The target is a low-complexity protein from Cyanophyceae, with this sequence: MNGDMLLELYAKGERDFSFANLRGVNLSEVNLCGAIFTRADLVGANLTRTNLWGAKLNETDLTGATLWRANLVGATLHRAILNGAILIRANISQVDLQEAFLMRTDLRLADLTGANLTGANLTGSDLRYANLRLADMTGANLQLADFTGASLAETNLLQTNLIGESSQRRH

The starting design is a minibinder of 75 residues: MNIEILGLKDEKDKKKAKEHFKRVKENLSDYSQYTDFYQLVDAIIIDFYQQSYEEGIPLTELDDADKFVREFLNS

A model of the two together, with the target as the first chain:
Amino acid sequence: MNGDMLLELYAKGERDFSFANLRGVNLSEVNLCGAIFTRADLVGANLTRTNLWGAKLNETDLTGATLWRANLVGATLHRAILNGAILIRANISQVDLQEAFLMRTDLRLADLTGANLTGANLTGSDLRYANLRLADMTGANLQLADFTGASLAETNLLQTNLIGESSQRRH
Amino acid sequence: MNIEILGLKDEKDKKKAKEHFKRVKENLSDYSQYTDFYQLVDAIIIDFYQQSYEEGIPLTELDDADKFVREFLNS
């Protein structure tokens, strides 16, 4: 499925794109609020400034996707794969990222206020200047993550490894 | 440029910020890879936050980074 076909279907009222092959598609700057991408392939997709408000992205493969300034408010991304994705200044406030894979993800300036990151893998992620206030990171893997300048007020960091490879705990 | 948008209160911090943005303006070719205006804005703000962190300037939230950078580039 290409981007033009998806947008035509969306304009006709279709919302369910589960399992769709959307690898490398350009969906930048479009409105896809409420779209369902459960288990879709969005590897390398361009979702820059895309409105994904209330989208269902559970178990979606977003490896290497660009979500620069995307609006994900109200979305679910339970077990989504975001490894190597770019989410600079994305709005991910109060989003469900439980058990998501965020290895080497670029989250600089992202709004993660109140996000559920429980059990997420954030290994090597770039969280510089991100807003993590009220986020729940219980059990998240934070090895090698960079929190320089991040806002961590009331962030739940229980059962995490906040220190990189130099920490005394490995596993 | 309108430094007040940065929300800094200490005059020494304001002076450091002005010097930083003067250097950015003198070296805009360092940002030539950012052809999208919003990516350019975020790159400039990230570099300012990195410099601020290194120099002990408070990191403040910008209410309208796009407006600030647009005015900065036109100054």

The site runs across a series of target loops. It is rich in arginine (Arg49, Arg69, Arg89, Arg108 and Arg128), with Trp68, Leu109 and Tyr129 offering nonpolar surface among the charges. The starting binder lays its second helix across these loops, with further contacts from its own loops and third helix. All structures and outcomes here are computed, with effects on binding inferred from models of the complex instead of measured.

## Variant 1: Asp36Gln + Asp42Val

Binder Asp36, in a loop, forms a salt bridge with target Arg49 but lies near the like charge of target Glu29. Binder Asp42, on helix 2, hydrogen-bonds to the target's Trp68, pairs with its Arg69 and Arg89, and touches its Ile88 and Leu109.

The predicted effect is strongly negative, and the model cannot place the binder reliably. Losing the charged network at position 42 is a plausible cause, though the two mutations are not tested separately.

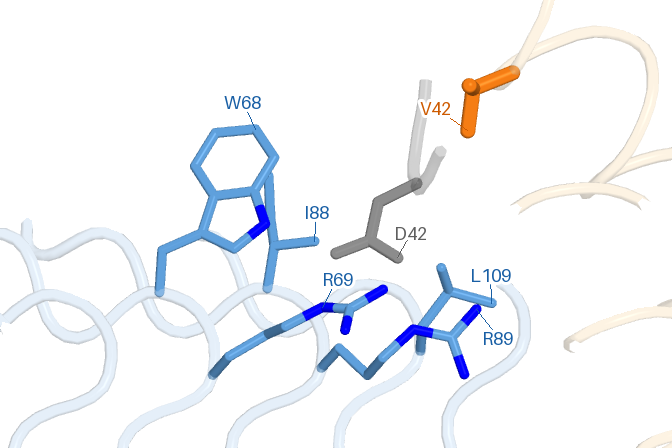
Asp42Val overlaid on the earlier pose, with the old side chain gray, the new one orange, and target residues including Trp68, Arg69 and Arg89 blue. Dashes in these pictures mark polar contacts in a single prediction; the text goes by what most predictions agree on, which may be fewer bonds.

## Variant 2: Tyr49Trp + Gln50Met

Farther along helix 2, binder Tyr49 rests against target Leu109 and Tyr129, while binder Gln50 hydrogen-bonds to that same Tyr129.

Predicted binding is about the same, so the starting design stays. Tryptophan covers the same residues as tyrosine, and methionine keeps only the backbone hydrogen bond. Packing gained elsewhere, on target Trp68 and Arg89, may offset what is lost.

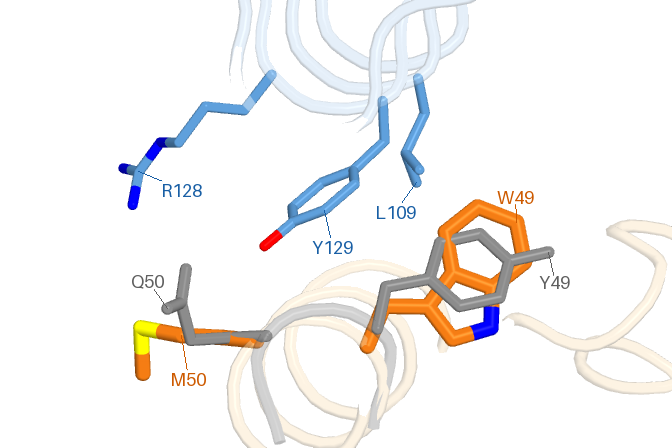
Tyr49Trp + Gln50Met beside target Leu109, Arg128 and Tyr129.

## Variant 3: Asp36Pro

This mutation removes the binder's loop aspartate, which is attracted to target Arg49 and repelled by target Glu29.

The variant is predicted to bind better and becomes the best design so far. Proline makes no lasting contact itself, but binder Tyr34, Tyr38 and Leu62 now reach target Trp68, Thr48 and Arg89, respectively. In this sequence, a stiffer loop or relief from repulsion may be worth more than the salt bridge.

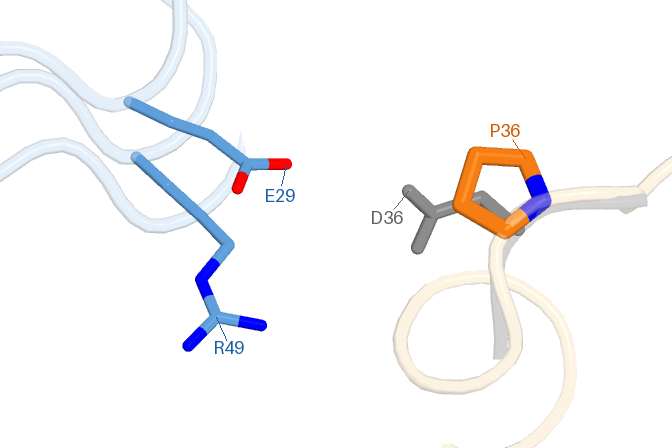
Asp36Pro with target Glu29 and Arg49.

## Variant 4: Ile46Tyr + Tyr53His

Both positions are on the binder's helix 2. Ile46 lies against target Arg108 and Leu109, and Tyr53 against target Thr148 and His171.

By the model, this variant is much less likely to bind. The new Tyr46 hydrogen-bonds to target Arg128 and trades target Leu109 for Tyr129, which His53 also touches. Binder Gln50 loses its hydrogen bonds to that tyrosine, suggesting that the new rings disturb a useful arrangement around it.

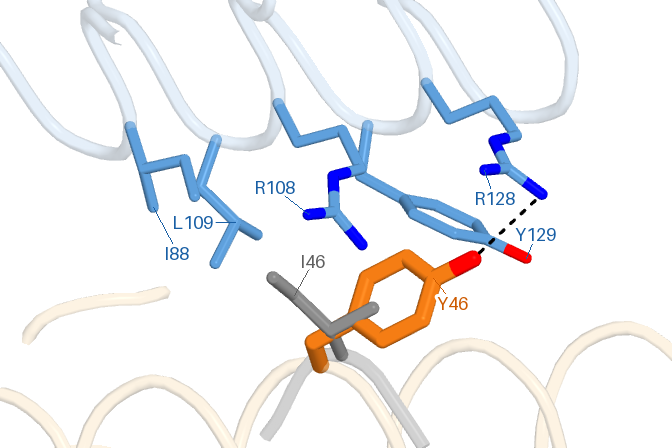
Ile46Tyr among target Arg108, Leu109, Arg128 and Tyr129.

## Variant 5: Asp42Ser + Gly56Ser

Binder Asp42 still engages target Trp68, Arg69 and Arg89. Gly56 sits in a binder loop with no consistent target contact.

The pair is expected to reduce affinity sharply, and no dependable pose emerges. Serine can hydrogen-bond but cannot form salt bridges, which suggests that polarity alone is insufficient at position 42. Replacing the flexible glycine could also strain the loop.

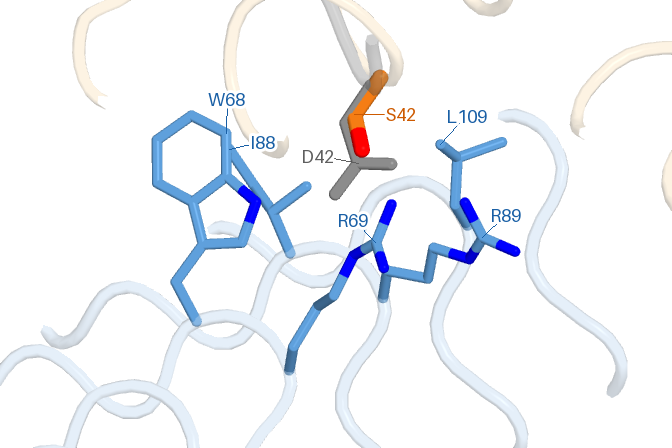
Asp42Ser overlaid on the earlier pose, near target Trp68, Arg69 and Arg89.

## Variant 6: Gln39Lys

Binder Gln39, early in helix 2, leans on target Trp68.

Predicted binding is far worse. Lysine still touches the tryptophan, but the pose shifts, with binder Tyr34 leaving target Trp68 and binder Ile46 leaving target Arg108. An extra positive charge near an arginine-rich surface may be hard to accommodate in this design, which has lost the nearby acid at position 36.

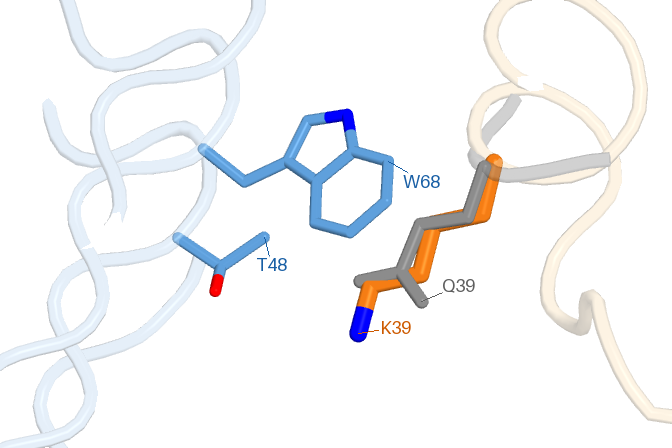
Gln39Lys next to target Thr48 and Trp68.

## Variant 7: Lys9Glu + Tyr38Glu + Ile46Leu

The binder's loop residue Lys9 has no regular target partner. On helix 2, Tyr38 contacts target Thr48, Arg49 and Arg69, and Ile46 contacts target Arg108 and Leu109.

The predicted effect is neutral, and the mutations are not kept. Glu38 forms a salt bridge with target Arg49, while Leu46 retains isoleucine's partners and adds target Tyr129. These gains may be cancelled elsewhere, as binder Arg70 approaches the like charge of target Arg69 and binder Gln50 loses its backbone hydrogen bond.

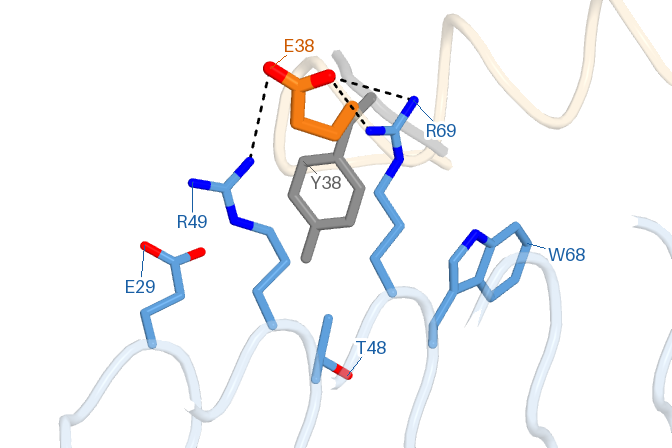
Tyr38Glu with target Thr48, Arg49 and Arg69.

## Variant 8: Ile57Asn

Binder Ile57 lies in the loop after helix 2 and makes no persistent contact with the target.

The mutation has a large negative predicted effect, leaving the binder without a reliable pose. Interface contacts do not explain this. The isoleucine may support the binder's own fold in a way that polar asparagine cannot.

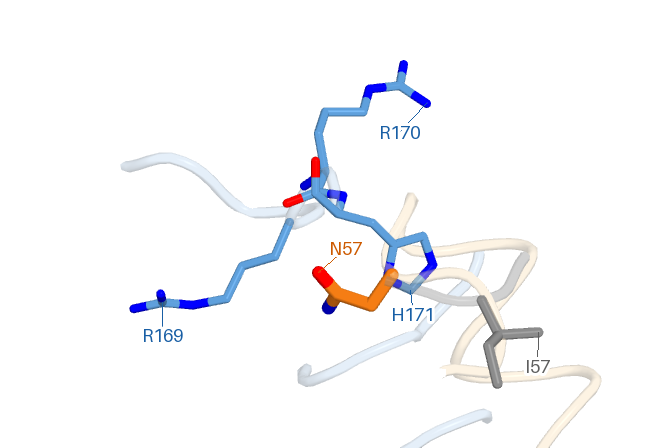
Ile57Asn overlaid on the earlier pose, with target Arg169, Arg170 and His171.

## Variant 9: His20Phe + Gln50Asp

Binder His20, on helix 1, has no stable target contact. Binder Gln50 hydrogen-bonds to target Tyr129.

Together the mutations are expected to enhance affinity, and both join Pro36 in the best design so far. Asp50 keeps the hydrogen bonds, packs against target Tyr129 and adds a salt bridge to target Arg128. Binder Tyr49 also gains a backbone hydrogen bond to Tyr129. The new charge pair is the likeliest explanation, although Phe20, still off the interface, could contribute through the fold.

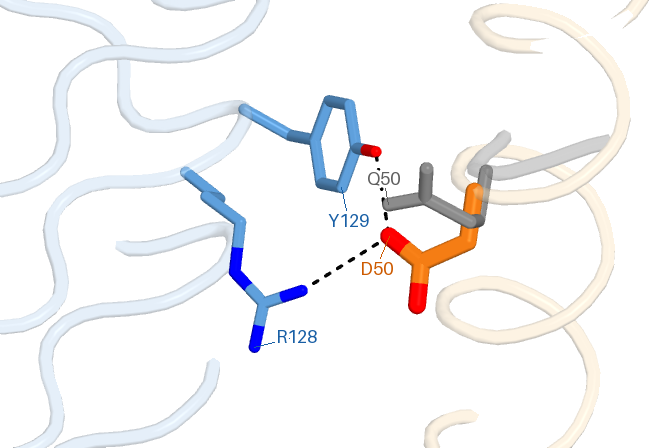
Gln50Asp beside target Arg128 and Tyr129.

## Variant 10: Gln39Ser + Asp42Phe

Both binder residues touch target Trp68, and Asp42 also bridges target Arg69 and Arg89.

The model finds this variant far less likely to bind and gives it no trustworthy placement. Phenylalanine puts a bulky, uncharged ring where a carboxylate meets arginines, and serine may be too short to reach the tryptophan. Valine, serine and phenylalanine at position 42 all coincide with a lost pose, though each comes with another mutation.

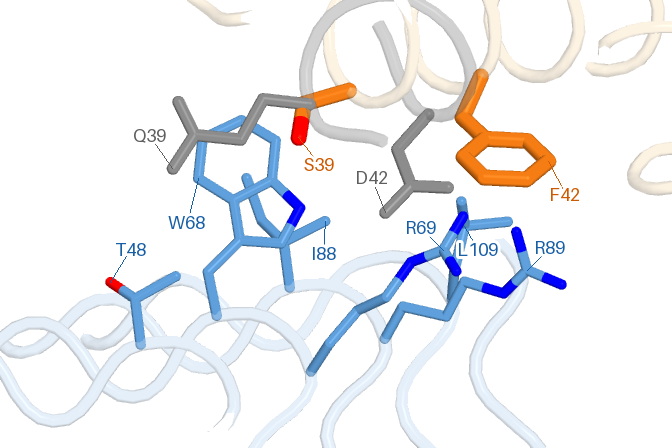
Gln39Ser + Asp42Phe overlaid on the earlier pose, near target Trp68, Arg69 and Arg89.

## Variant 11: Lys12Glu + Gln39Lys + Phe72Leu

Of these binder residues, only Gln39 has a steady partner, target Trp68. Lys12 is on helix 1 and Phe72 on helix 3.

This combination is predicted to bind worse. Lys39 stays on the tryptophan and binder Tyr38 gains a hydrogen bond to target Glu29, but binder Asp50 no longer packs against target Tyr129. The lysine, again without an acid at position 36, may be responsible, but its share is uncertain.

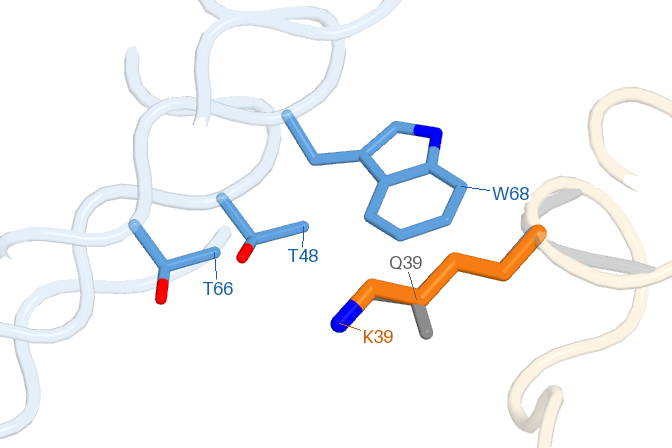
Gln39Lys with target Thr48, Thr66 and Trp68.

## Variant 12: Gln39Phe + Tyr53Asn

Toward opposite ends of the binder's helix 2, Gln39 meets target Trp68 and Tyr53 meets target Thr148.

The predicted effect is negative. Phe39 reaches target Thr48 as well as Trp68, but Asn53 only grazes target Tyr129 and Thr148. Losing the broad ring at position 53 may cost more than the new ring at 39 provides.

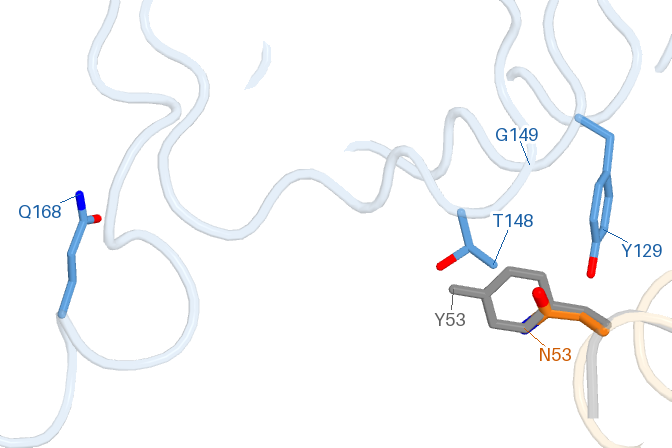
Tyr53Asn near target Tyr129, Thr148 and Gly149.

## Variant 13: Ile45Glu

Binder Ile45, in the middle of helix 2, makes a hydrophobic contact with target Leu109.

Glutamate here is expected to reduce affinity greatly. It gains a salt bridge with target Arg89 and still touches Leu109, but binder Leu62 loses contact with both, and binder Tyr49 loses its backbone hydrogen bond. A charge probably disrupts this nonpolar cluster, and a salt bridge need not repay the cost of stripping water from a carboxylate.

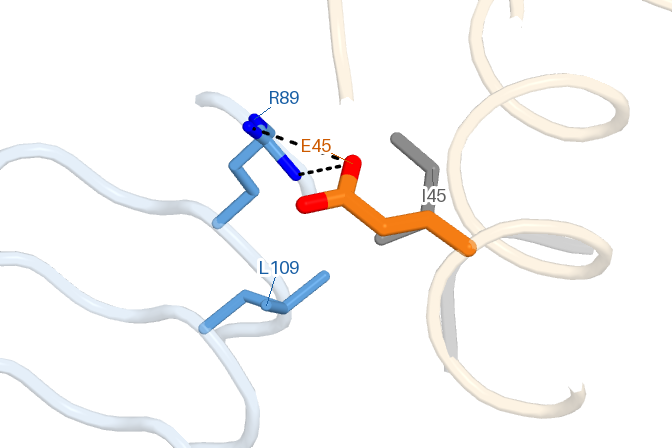
Ile45Glu beside target Arg89 and Leu109.

## Variant 14: Tyr38Arg

In the best design so far, binder Tyr38 nestles among target Thr48, Arg49, Trp68 and Arg69.

The variant is predicted to bind much worse. Arg38 keeps only the target arginines as neighbours, with its charge close to Arg49, and binder Tyr49 loses its backbone hydrogen bond. Repulsion is the likely reason, since an aromatic ring can stack against arginine without that penalty.

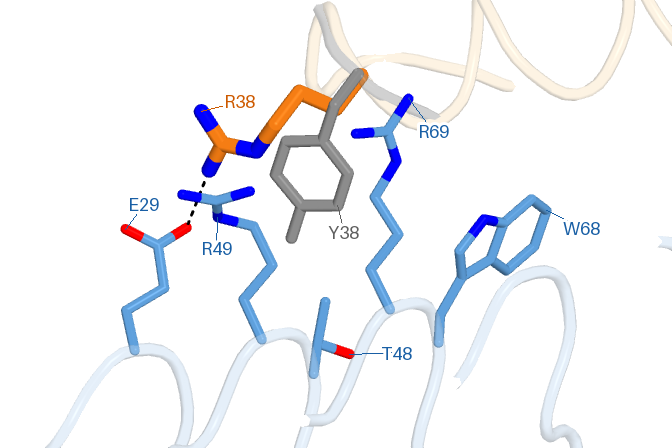
Tyr38Arg among target Thr48, Arg49, Trp68 and Arg69.

## Variant 15: Tyr38Asp + Ile46Leu + Leu59Lys

Binder Tyr38 covers the patch around target Arg49 and Arg69, while binder Ile46 touches target Arg108 and Leu109. Leu59, in a binder loop, rests on target Tyr129.

By the model, binding becomes less likely. Asp38 pairs with target Arg69 but gives up the ring's other contacts. Leu46 and Lys59 both touch target Tyr129, and binder Arg70 again approaches target Arg69. Because Leu46 also appears in the neutral variant 7, the short aspartate or the new lysine seems the likelier cause.

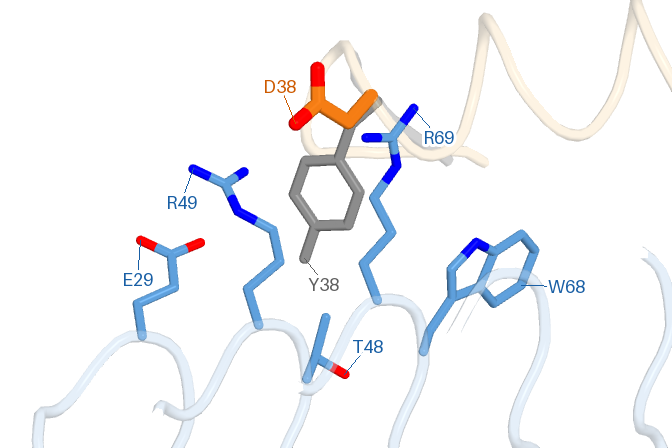
Tyr38Asp with target Arg49, Trp68 and Arg69.

## Variant 16: Gln39His + Tyr49Leu + Asp66Thr

Binder Gln39 touches target Trp68, and binder Tyr49 spans target Leu109 and Tyr129. From helix 3, binder Asp66 forms salt bridges with target Arg69 and Arg89.

A large drop in affinity is predicted. His39 adds contact with target Thr48, but Leu49 no longer reaches target Leu109. Thr66 hydrogen-bonds to target Arg89 and forms neither salt bridge. The lost charge, the reduced packing or both could account for the result.

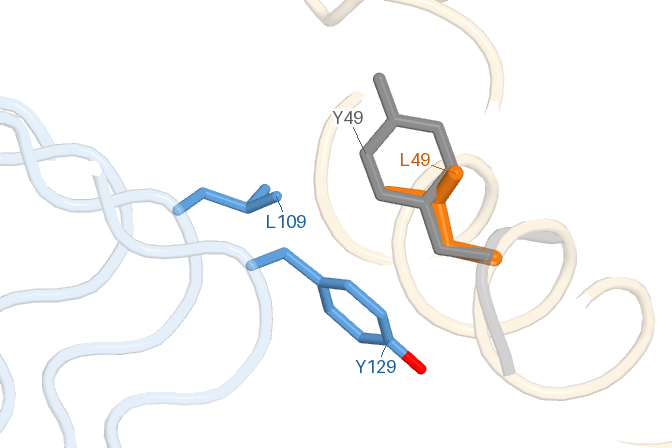
Tyr49Leu next to target Leu109 and Tyr129.

## Variant 17: Pro36Asp + Gln39Lys + Phe72Leu

Binder position 36 returns to its starting residue. Neither Pro36 nor Phe72 holds a target contact, while binder Gln39 lies against target Trp68.

The predicted effect is positive, and all three mutations are kept. Asp36 regains its salt bridge to target Arg49, along with its proximity to target Glu29. Lys39 touches target Trp68 and Thr48, the latter no longer contacted by binder Tyr38.

Variant 11 also carries Lys39 and Leu72, yet is predicted to lose ground, and it differs only at positions 12 and 36. One reasonable inference is that Asp36 balances the nearby lysine, so the value of each residue depends on the other.

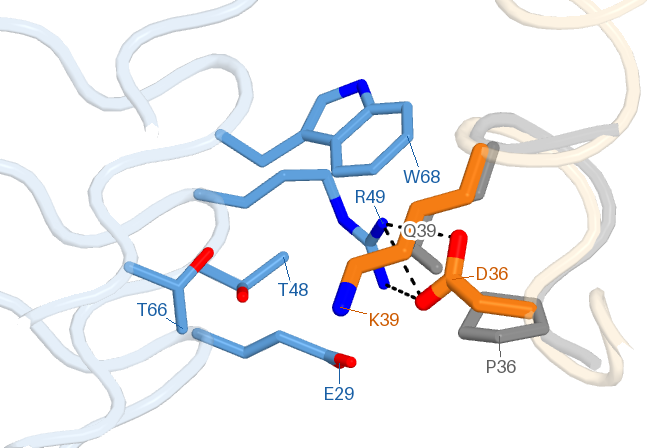
Pro36Asp + Gln39Lys with target Glu29, Thr48, Arg49 and Trp68.

## The resulting design

Variant 17 is the best overall and is predicted to bind far better than the start, with a confidently modelled interface. It carries His20Phe + Gln39Lys + Gln50Asp + Phe72Leu.

Its sequence is: MNIEILGLKDEKDKKKAKEFFKRVKENLSDYSQYTDFYKLVDAIIIDFYDQSYEEGIPLTELDDADKFVRELLNS

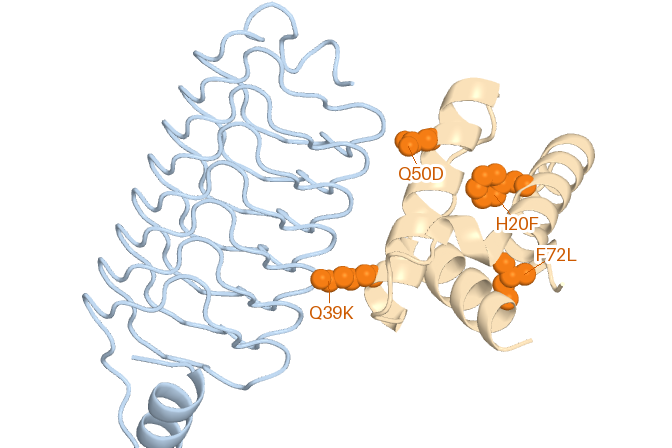
The whole final complex, with the target pale blue, the binder pale orange and side chains that differ from the start as orange spheres.

## What the predictions favor

The predictions favor a helix that presents acids to the target's arginines and nonpolar side chains to the patches between them. Binder Asp42 appears central, joining target Trp68, Arg69 and Arg89, with binder Asp66 sharing the same arginines. An aspartate at binder position 50 suits target Arg128 and Tyr129.

Around target Leu109, the favored binder residues are hydrophobic: isoleucine at 45, isoleucine or perhaps leucine at 46, and an aromatic ring at 49. Tyrosines at binder positions 38 and 53 cover the ends of the site, although glutamate at 38 is tolerated in one combination. Binder Lys39 is favored only in the variant that also has Asp36, so those positions are best considered together.

The predictions argue against removing the binder's acid at 42, adding an acid at 45 or placing a positive charge at 38, and they suggest caution with a bulky ring at 46. They also favor keeping binder Ile57, even though it has no steady contact with the target.